# A nanobody against protein-L-isoaspartate O-methyltransferase

The nanobody covers a mixed surface on protein-L-isoaspartate O-methyltransferase: small aliphatic side chains on strands, a histidine on a helix, and loops bearing acidic residues. All structures and effects here are computed, with each design judged by its predicted interface rather than by experiment.

Target: MTDFAARRTMMVDTQVRPSDVTKFPIIEAMLAVPRESFVPGARREAAYAGDNLDIGGRVLLEPRTLAKMLDALDIQPHDLVLDIGCGLGYSSAVIARMAEAVVALEDDADRAAQAEARLAQEGVDTVAMVVGPLAGGAAKHGPYDVIVVEGAAEELPEAIAAQLSEGGRIGCLFAQGALGLCRIGRKAGGRISWRTAFHASAPVLPGFERPRGFTL

Starting nanobody: QVQLQESGGGLVQPGGSLTLSCAASGYYFKLYVMGWFRQAPGKENEGVAAIRPASGYTTYADSVKGRFTISRDNAKDTVYLRMNSLKPEDTAIYYCASRPLSRRGSDEYDYWGQGTQVTVSS

Predicted starting complex, target first:
């Protein structure tokens, strides 16, 4: 018999709390949100593993990476959050327990429809799903107090940077050789200043690649 | 195009109750603060109640606190105003309005309904 509730508690106790994630809203959200409900059925047994999880054309960040990024972003109850590459909606469900509303962006209409259905099934009603290129953000609903990038970038698209509010925070993994760095940006005076928060890696998101020069 | 349509107005005796509804279309309802406003004859438009997308966050004008309740159903894109203990001074055209969450520090509302008349006979 598989007890996902016990696995969820173990995920928090062994992966989240030991990673210096102590802010109660994050702990409470990750205990409340059933991660197994946001992965394909074939992947449910791996839902609570301490690894990035392939969920079909998108990677769900490992619990430690997501928790540490959200902790560093210092999400507030009145924040409007853009969740880029939300997959099947897990990260959006977690964020929605801490923020006013979430704009969740995916680039595949079927994945977005599945995410919306799963969020509704779990009673999450403050997430708005948007379908579009990940690198374009969701300018119509912005600017955003917080932007969460659910994967790596070689270069952050200018459109994403432009959609961050003054005083806003953005979390993004940056590909750096075999190791990745999670950096937290803060916009002040129209410019984003970055700091390295911790090491983590994930696949580069579509449209977040550095342009490859090639001239005939 | 955002559209808001009020309903539920009518004539009621003092002390009575009414529930107003406002159906929204053409936008992401979950990303908007919804409000009710009213305008009595010869008076300026005044805010009555507002509700943020997270259903625990409501505000009320002092004149209606304890008598009026705002609520929303994000699945049906509908906002409600339950009005109890109605008084003659509540007589007005009631308007539903919306503003995006991304607009902070301002109570400017972007989209307005046509209004519904509430008349409380004295």
């Amino acid at each position: 018999m598989t007890d996902f509730a016990a696995r969820r508690t173990m995920m928090v106790d062994t992966q989240v709390r030991p990673s210096d994630v102590t802010k109660f809203p994050i702990i409470e959200a990750m205990l409340a949100v059933p991660r197994e409900s946001f992965v394909p059925g074939a992947r449910r047994e791996a839902a609570y593993a301490g690894d990035n999880l392939d969920i079909g054309g998108r990677v769900l960040l490992e619990p430690r990476t997501l928790a540490k990024m959200l902790d560093a972003l210092d999400i507030q109850p009145h924040d409007l959050v853009l969740d880029i590459g939300c997959g099947l909606g897990y990260s959006s469900a977690v964020i929605a327990r801490m923020a006013e509303a979430v704009v969740a962006l995916e680039d595949d209409a079927d994945r977005a429809a599945q995410a919306e259905a799963r969020l509704a099934q779990e009673g999450v009603d403050t997430v708005a799903m948007v379908v579009g290129p990940l690198a374009g953000g969701a300018a119509k609903h912005g600017p955003y107090d917080v932007i969460v990038v659910e994967g790596a970038a070689e270069e952050l698209p200018e459109a994403i940077a432009a959609q961050l509010s003054e005083g806003g925070r953005i979390g993004c993994l940056f590909a750096q050789g075999a190791l990745g760095l999670c950096r937290i940006g803060r916009k002040a005076g129209g410019r984003i200043s970055w700091r390295t928060a911790f090491h983590a890696s994930a696949p580069v998101l579509p449209g977040f690649e550095r342009p490859r020069g090639f001239t005939l | 195009q955002v559209q808001l349509q009020e309903s539920g107005g009518g004539l009621v005796q003092p002390g009575g109750s009414l529930t107003l509804s406002c159906a929204a279309s053409g936008y992401y309802f979950k990303l908007y603060v919804m409000g009710w406003f009213r305008q009595a004859p010869g008076k300026e438009n005044e805010g009555v109640a507002a509700i943020r997308p997270a259903s625990g966050y409501t505000t009320y004008a002092d004149s209606v606190k304890g008598r009026f309740t705002i609520s929303r159903d994000n699945a049906k894109d509908t906002v409600y105003l339950r009005m109890n203990s109605l008084k003659p001074e509540d007589t007005a055209i009631y308007y539903c309005a919306s503003r995006p969450l991304s607009r902070r520090g301002s109570d400017e509302y972007d989209y307005w309904g046509q209004g519904t008349q509430v008349t409380v006979s004295s």

Numbering is sequential along each chain, not an antibody scheme. On the target, the strands contribute Leu80, Ala101, Val103, Val127 and Ala128, the helix His141, and the loops His78, Glu100, Asp125, Thr126, Gly142, Pro143 and Asp145. Every substitution is in the nanobody, and each design is built from and compared with the parent sequence, the best so far.

## Design 1: p.Leu101Asp

Leu101 in CDR3 packs against the target's Leu80 and Glu100. With aspartate there, predicted affinity decreases sharply. No reliable binding pose emerges, plausibly because a carboxylate replaces a hydrophobic contact right beside an acidic residue.

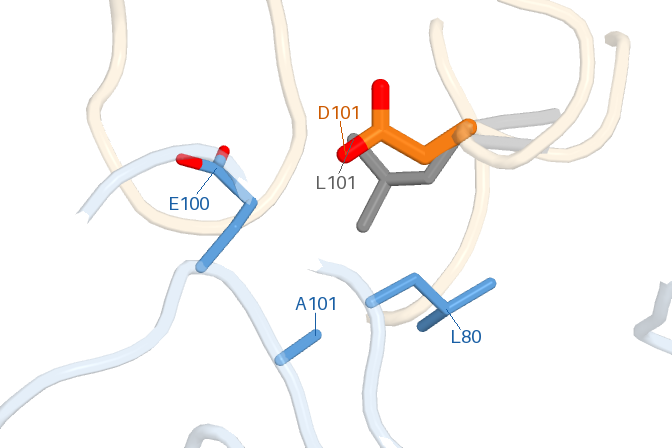
Close-up of p.Leu101Asp with Leu80, Glu100 and Ala101, showing the old side chain in gray, the new one in orange and target residues in blue. In every panel, a dashed line is a polar contact in that particular model; some don't hold up in repeat predictions, and the text doesn't count them.

## Design 2: p.Leu101Asn

The same leucine, resting on Leu80 and Glu100, becomes asparagine. This design is far inferior by the score and again lacks a dependable pose. Asparagine is neutral, so charge repulsion cannot explain both results; the position probably needs a nonpolar side chain.

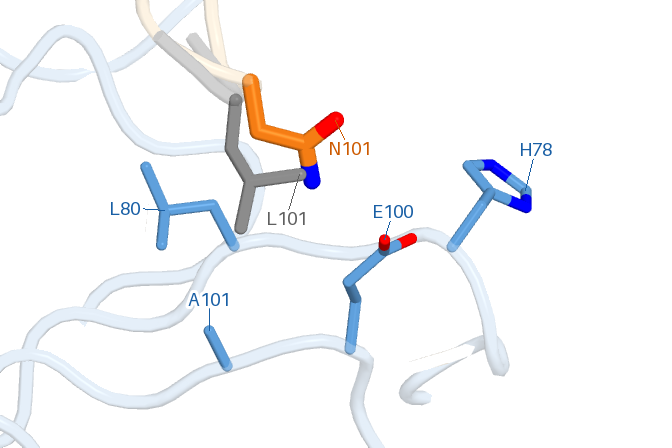
p.Leu101Asn beside the target's His78, Leu80 and Glu100.

## Design 3: p.Leu31Phe

Leu31 in CDR1 sits against the target's Val103, Ala128 and His141. Phenylalanine brings a large decrease in predicted affinity. The complex is no longer modelled with confidence, suggesting that a rigid ring does not fit this space, hydrophobic though it is.

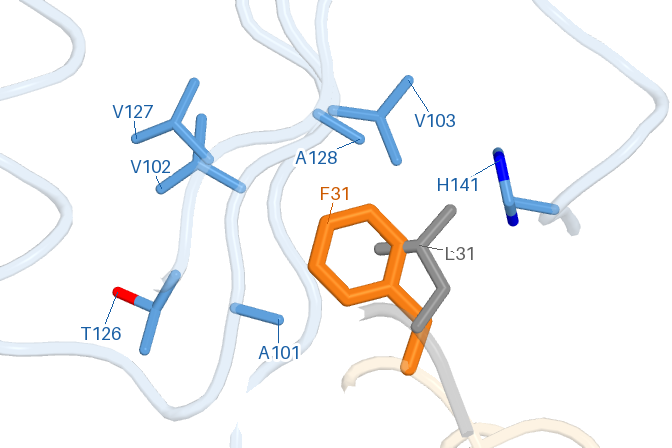
p.Leu31Phe among the target's Val103, Ala128 and His141.

## Design 4: p.Leu31Arg

Arginine now replaces the leucine that contacts Val103, Ala128 and His141. Predicted affinity decreases steeply, and the pose is uncertain. Both replacements are larger than leucine, so crowding is a likely shared cause, compounded here by charge on a largely nonpolar patch.

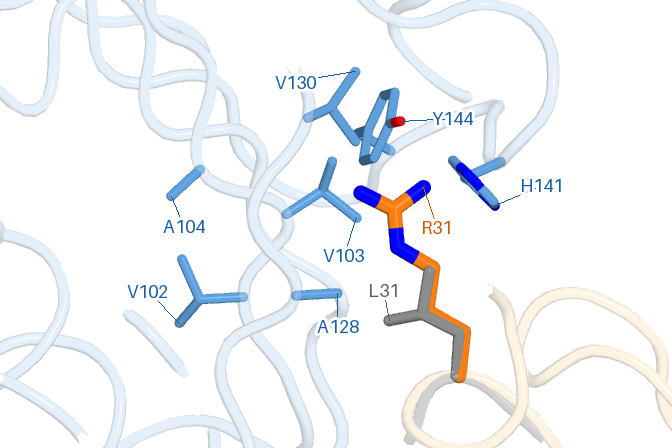
p.Leu31Arg laid onto the parent's pose, near the target's Val103, Ala128 and His141.

## Design 5: p.Tyr28Asp and p.Ser102Ile

Tyr28 in CDR1 leans on the target's His141, while Ser102 in CDR3 touches Gly142 and hydrogen-bonds to its backbone. The double substitution is much inferior by the score. With no trustworthy pose and two simultaneous changes, neither can be singled out.

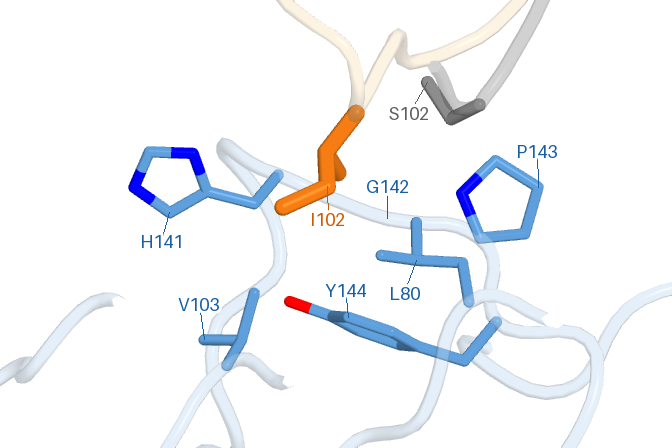
p.Ser102Ile with the target's Leu80, His141, Gly142 and Pro143.

## Design 6: p.Ser102Arg

Ser102, the hydrogen-bond partner of Gly142, is changed alone to arginine. Predicted affinity is essentially unchanged, and the parent sequence stays. Arginine still touches Gly142 but loses the bond, and the nanobody's Ala54 loses its backbone hydrogen bond to Glu100. Positive charge near Asp145 might compensate, although no salt bridge appears.

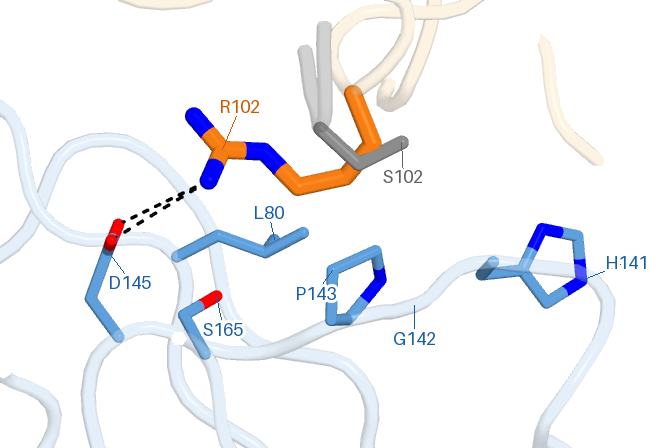
p.Ser102Arg near the target's Gly142, Pro143 and Asp145.

## Design 7: p.Tyr28Ile

Tyr28, whose one contact is His141, becomes isoleucine. Predicted affinity increases, making this the new parent sequence. Ile28 keeps His141 and also reaches Ala128, so a compact branched side chain seems to fit between strand and helix better than the ring does.

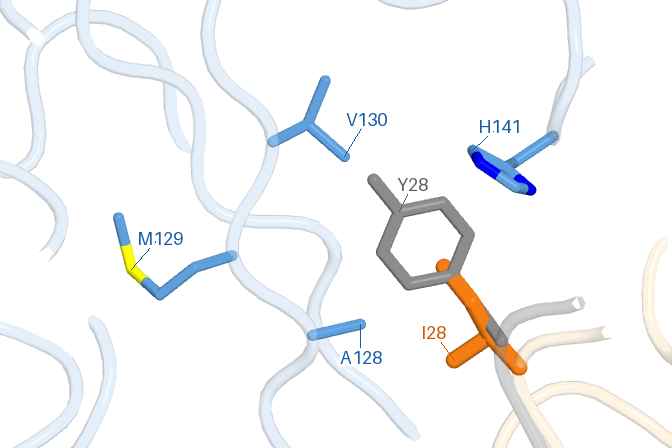
p.Tyr28Ile against the target's Ala128 and His141.

## Design 8: p.Ile28Gly and p.Tyr57Leu

Ile28 bridges the target's Ala128 and His141, whereas Tyr57 in CDR2, initially against His78, has no persistent contact in this parent. The pair of substitutions is inferior by the score. Neither new residue holds a steady contact, and the nanobody's Lys30 leaves Ala128. Lost CDR1 packing is the likelier cause, though it is not isolated.

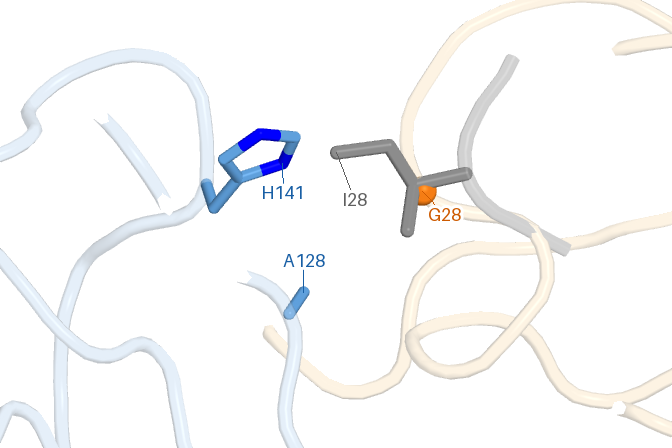
p.Ile28Gly with the target's Ala128 and His141.

## Design 9: p.Ser102Met

Methionine takes the place of the serine bonded to Gly142. The result is a decrease in predicted affinity. Met102 lies against Leu80 and Asp145 instead, and Ala54 comes off Glu100. The new packing apparently does not repay what is given up.

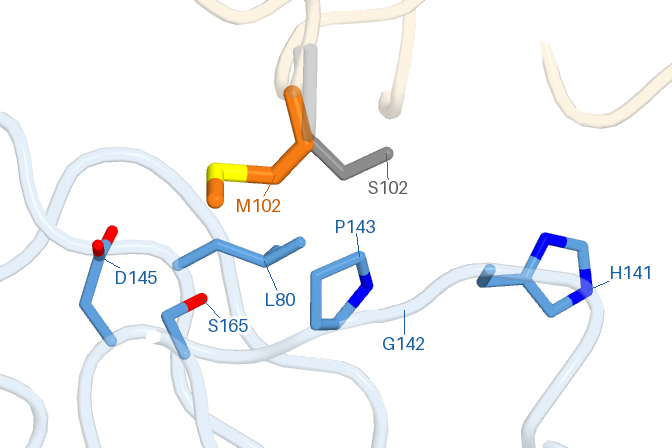
p.Ser102Met near the target's Leu80, Gly142 and Asp145.

## Design 10: p.Lys30Ile and p.Arg104Lys

Lys30 in CDR1 runs along target residues Asp125 to Ala128, hydrogen-bonding to the backbone of Asp125 and Val127. Arg104 in CDR3 forms a salt bridge with Asp145. The design is superior by the score, and both substitutions enter the parent sequence. Ile30 packs on Thr126, Val127 and Ala128 without those hydrogen bonds, while Lys104 preserves the salt bridge. Nonpolar packing may suit this stretch, but the gain belongs to the pair.

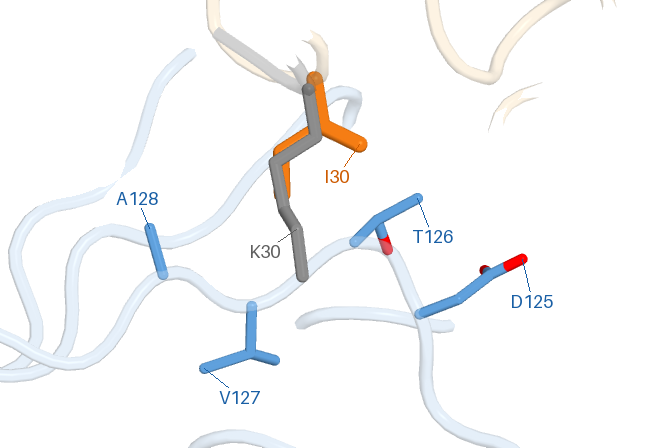
p.Lys30Ile along the target's Asp125, Thr126, Val127 and Ala128.

## Design 11: p.Arg52Gly and p.Ser102Arg

Arg52 in CDR2 packs and forms a salt bridge with the target's Glu100, and bonds to the His78 backbone. Ser102 bonds to Gly142 and now also touches Pro143. Together the substitutions decrease predicted affinity.

Both new residues only graze the target. The Ala54 bond to Glu100 and the Leu101 contact with Leu80 disappear, while the nanobody's Tyr57 and Asn74 meet Glu100 and Asp125, respectively. Since p.Ser102Arg is neutral in an earlier parent, suspicion falls on the lost salt bridge.

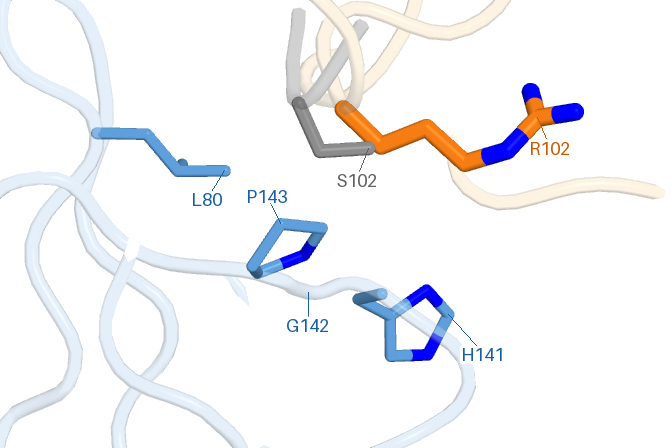
p.Ser102Arg with the target's His141, Gly142 and Pro143.

## Design 12: p.Pro53Leu

Pro53 in CDR2 rests on the target's Glu100. With leucine, predicted affinity increases, and the substitution is carried forward. Yet Leu53 makes no lasting target contact. The nanobody's Ser55 comes against Glu100, while Ala54 loses its bond to Glu100 and Leu101 leaves Leu80. Removing proline may let the loop resettle, but the contacts alone do not explain the gain.

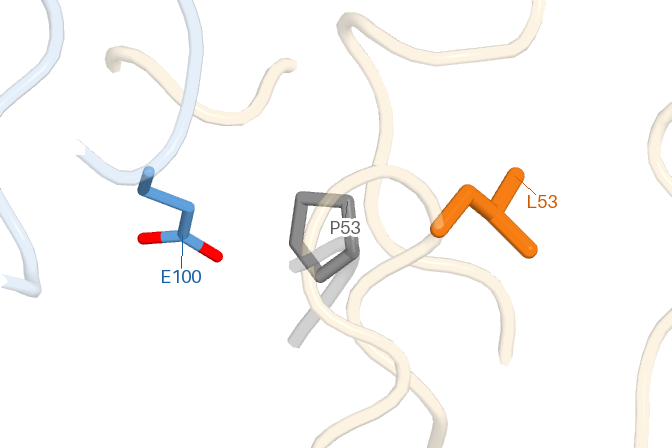
p.Pro53Leu beside the target's Glu100.

## Design 13: p.Ile30Trp

In this parent, Ile30 lies on the target's Thr126 and Val127. Tryptophan is inferior by the score. It adds contacts with Ala101 and Ala128, but Ile28 loses His141, so the bulky ring probably gains its footing at a neighbor's expense.

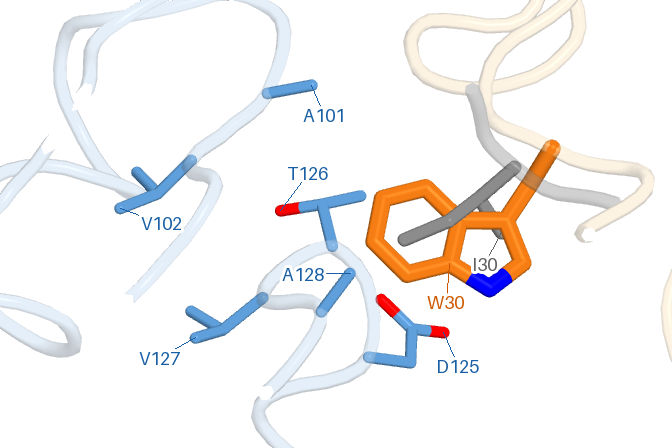
p.Ile30Trp against the target's Ala101, Thr126, Val127 and Ala128.

## Design 14: p.Arg52Pro

Arg52, salt-bridged to Glu100, becomes proline. A large decrease in predicted affinity follows. Pro52 hardly reaches Glu100, and Ala54 and Ser55 lose their hold on it, including a Ser55 hydrogen bond. Leu53 moves onto Glu100 and Ala101, and Ile30 onto Ala128. The missing charge is a likely cause, perhaps alongside backbone strain.

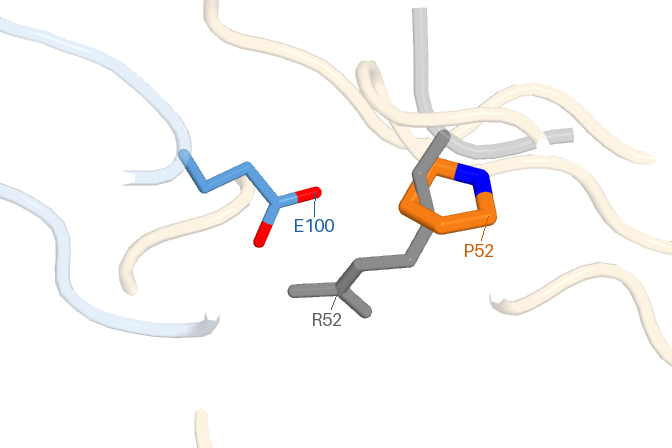
p.Arg52Pro opposite the target's Glu100.

## Design 15: p.Arg52Ser

Serine replaces the same arginine paired with Glu100. By the score, this design is greatly inferior. Ser52 and the Leu53 backbone hydrogen-bond to Glu100, Leu53 meets Thr126 and Ile30 meets Ala128, but Ser55 disengages. Neutral hydrogen bonds seem unable to stand in for the ion pair.

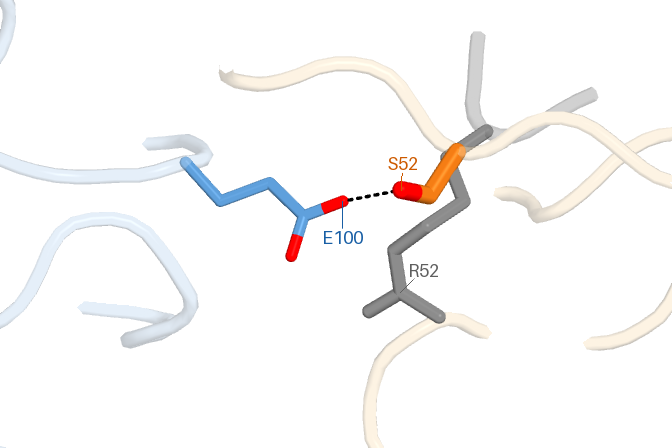
p.Arg52Ser facing the target's Glu100.

## Design 16: p.Ile28Leu and p.Arg52Val

Ile28 contacts the target's Ala128 and His141, and Arg52 pairs with Glu100. Predicted affinity decreases when both are changed. Leu28 keeps the same partners, whereas Val52 merely packs on Glu100 and Ser55 loses its packing there. Given the other position 52 variants, the absent salt bridge is the probable reason.

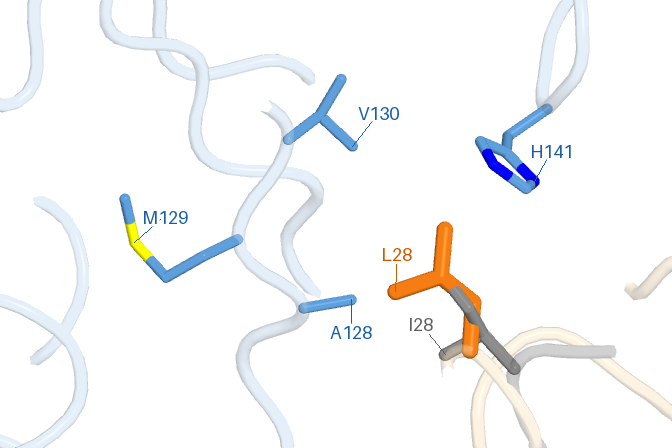
p.Ile28Leu with the target's Ala128 and His141.

## Design 17: p.Ser102Leu

Ser102, bonded to Gly142 and nestled against Gly142 and Pro143, becomes leucine. Here predicted affinity decreases substantially. Leu102 only brushes the target's Pro143, Asp145 and Ser165. A branched hydrophobe cannot make serine's hydrogen bond and seems to find little replacement packing.

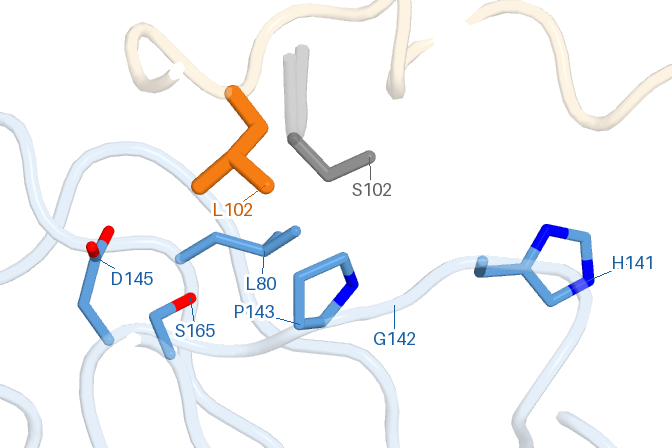
p.Ser102Leu near the target's Pro143, Asp145 and Ser165.

## Design 18: p.Ser102Glu

Glutamate replaces that serine at Gly142 and Pro143. The design is inferior by the score. Glu102 still touches Gly142, without the hydrogen bond or the Pro143 contact. Arginine also forfeits the bond, at no apparent cost in Design 6, so negative charge near Asp145 may contribute here.

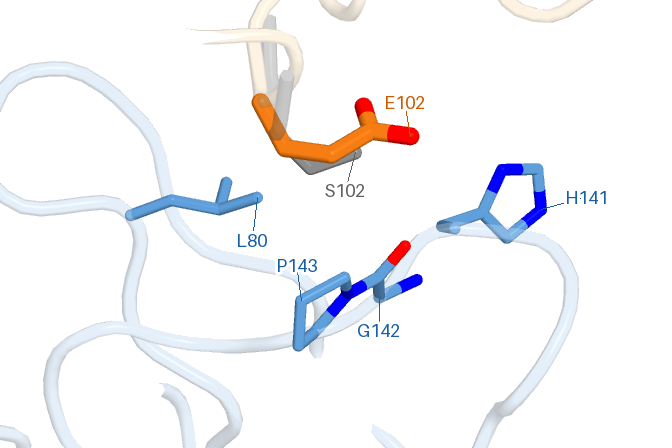
p.Ser102Glu with the target's His141, Gly142 and Pro143.

## The resulting nanobody

The best overall is Design 12, carrying p.Tyr28Ile, p.Lys30Ile, p.Pro53Leu and p.Arg104Lys. It is far superior to the starting nanobody by the score, and its interface is predicted with confidence.

Final sequence: QVQLQESGGGLVQPGGSLTLSCAASGYIFILYVMGWFRQAPGKENEGVAAIRLASGYTTYADSVKGRFTISRDNAKDTVYLRMNSLKPEDTAIYYCASRPLSRKGSDEYDYWGQGTQVTVSS

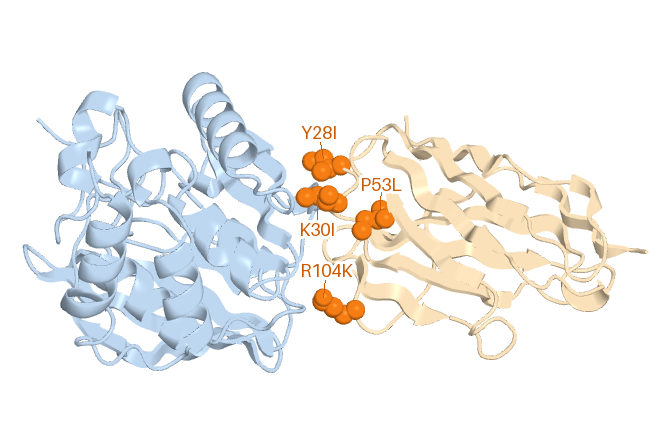
The final complex, with the target in pale blue, the nanobody in pale orange and side chains that differ from the start as orange spheres.

## What the predictions favor on this target

In CDR1, the predictions favor medium-sized aliphatic side chains: Ile28 on the target's Ala128 and His141, Ile30 on Thr126 and Val127, and Leu31 on Val103, Ala128 and His141. Aromatic rings fare worse at all three positions, as does arginine at 31.

The target's acidic residues are best met by positive charge. Arg52 pairs with Glu100, supported by Ala54 and Ser55, and every design lacking it scores lower. Lys104 pairs with Asp145, although no uncharged residue is tested there. Leucine is preferred to proline at 53, apparently indirectly.

In CDR3, the predictions favor nonpolar Leu101 over aspartate or asparagine, and small, polar Ser102 against the Gly142 backbone. Arginine is tolerated at 102 in the starting context, but leucine, methionine and glutamate are best avoided.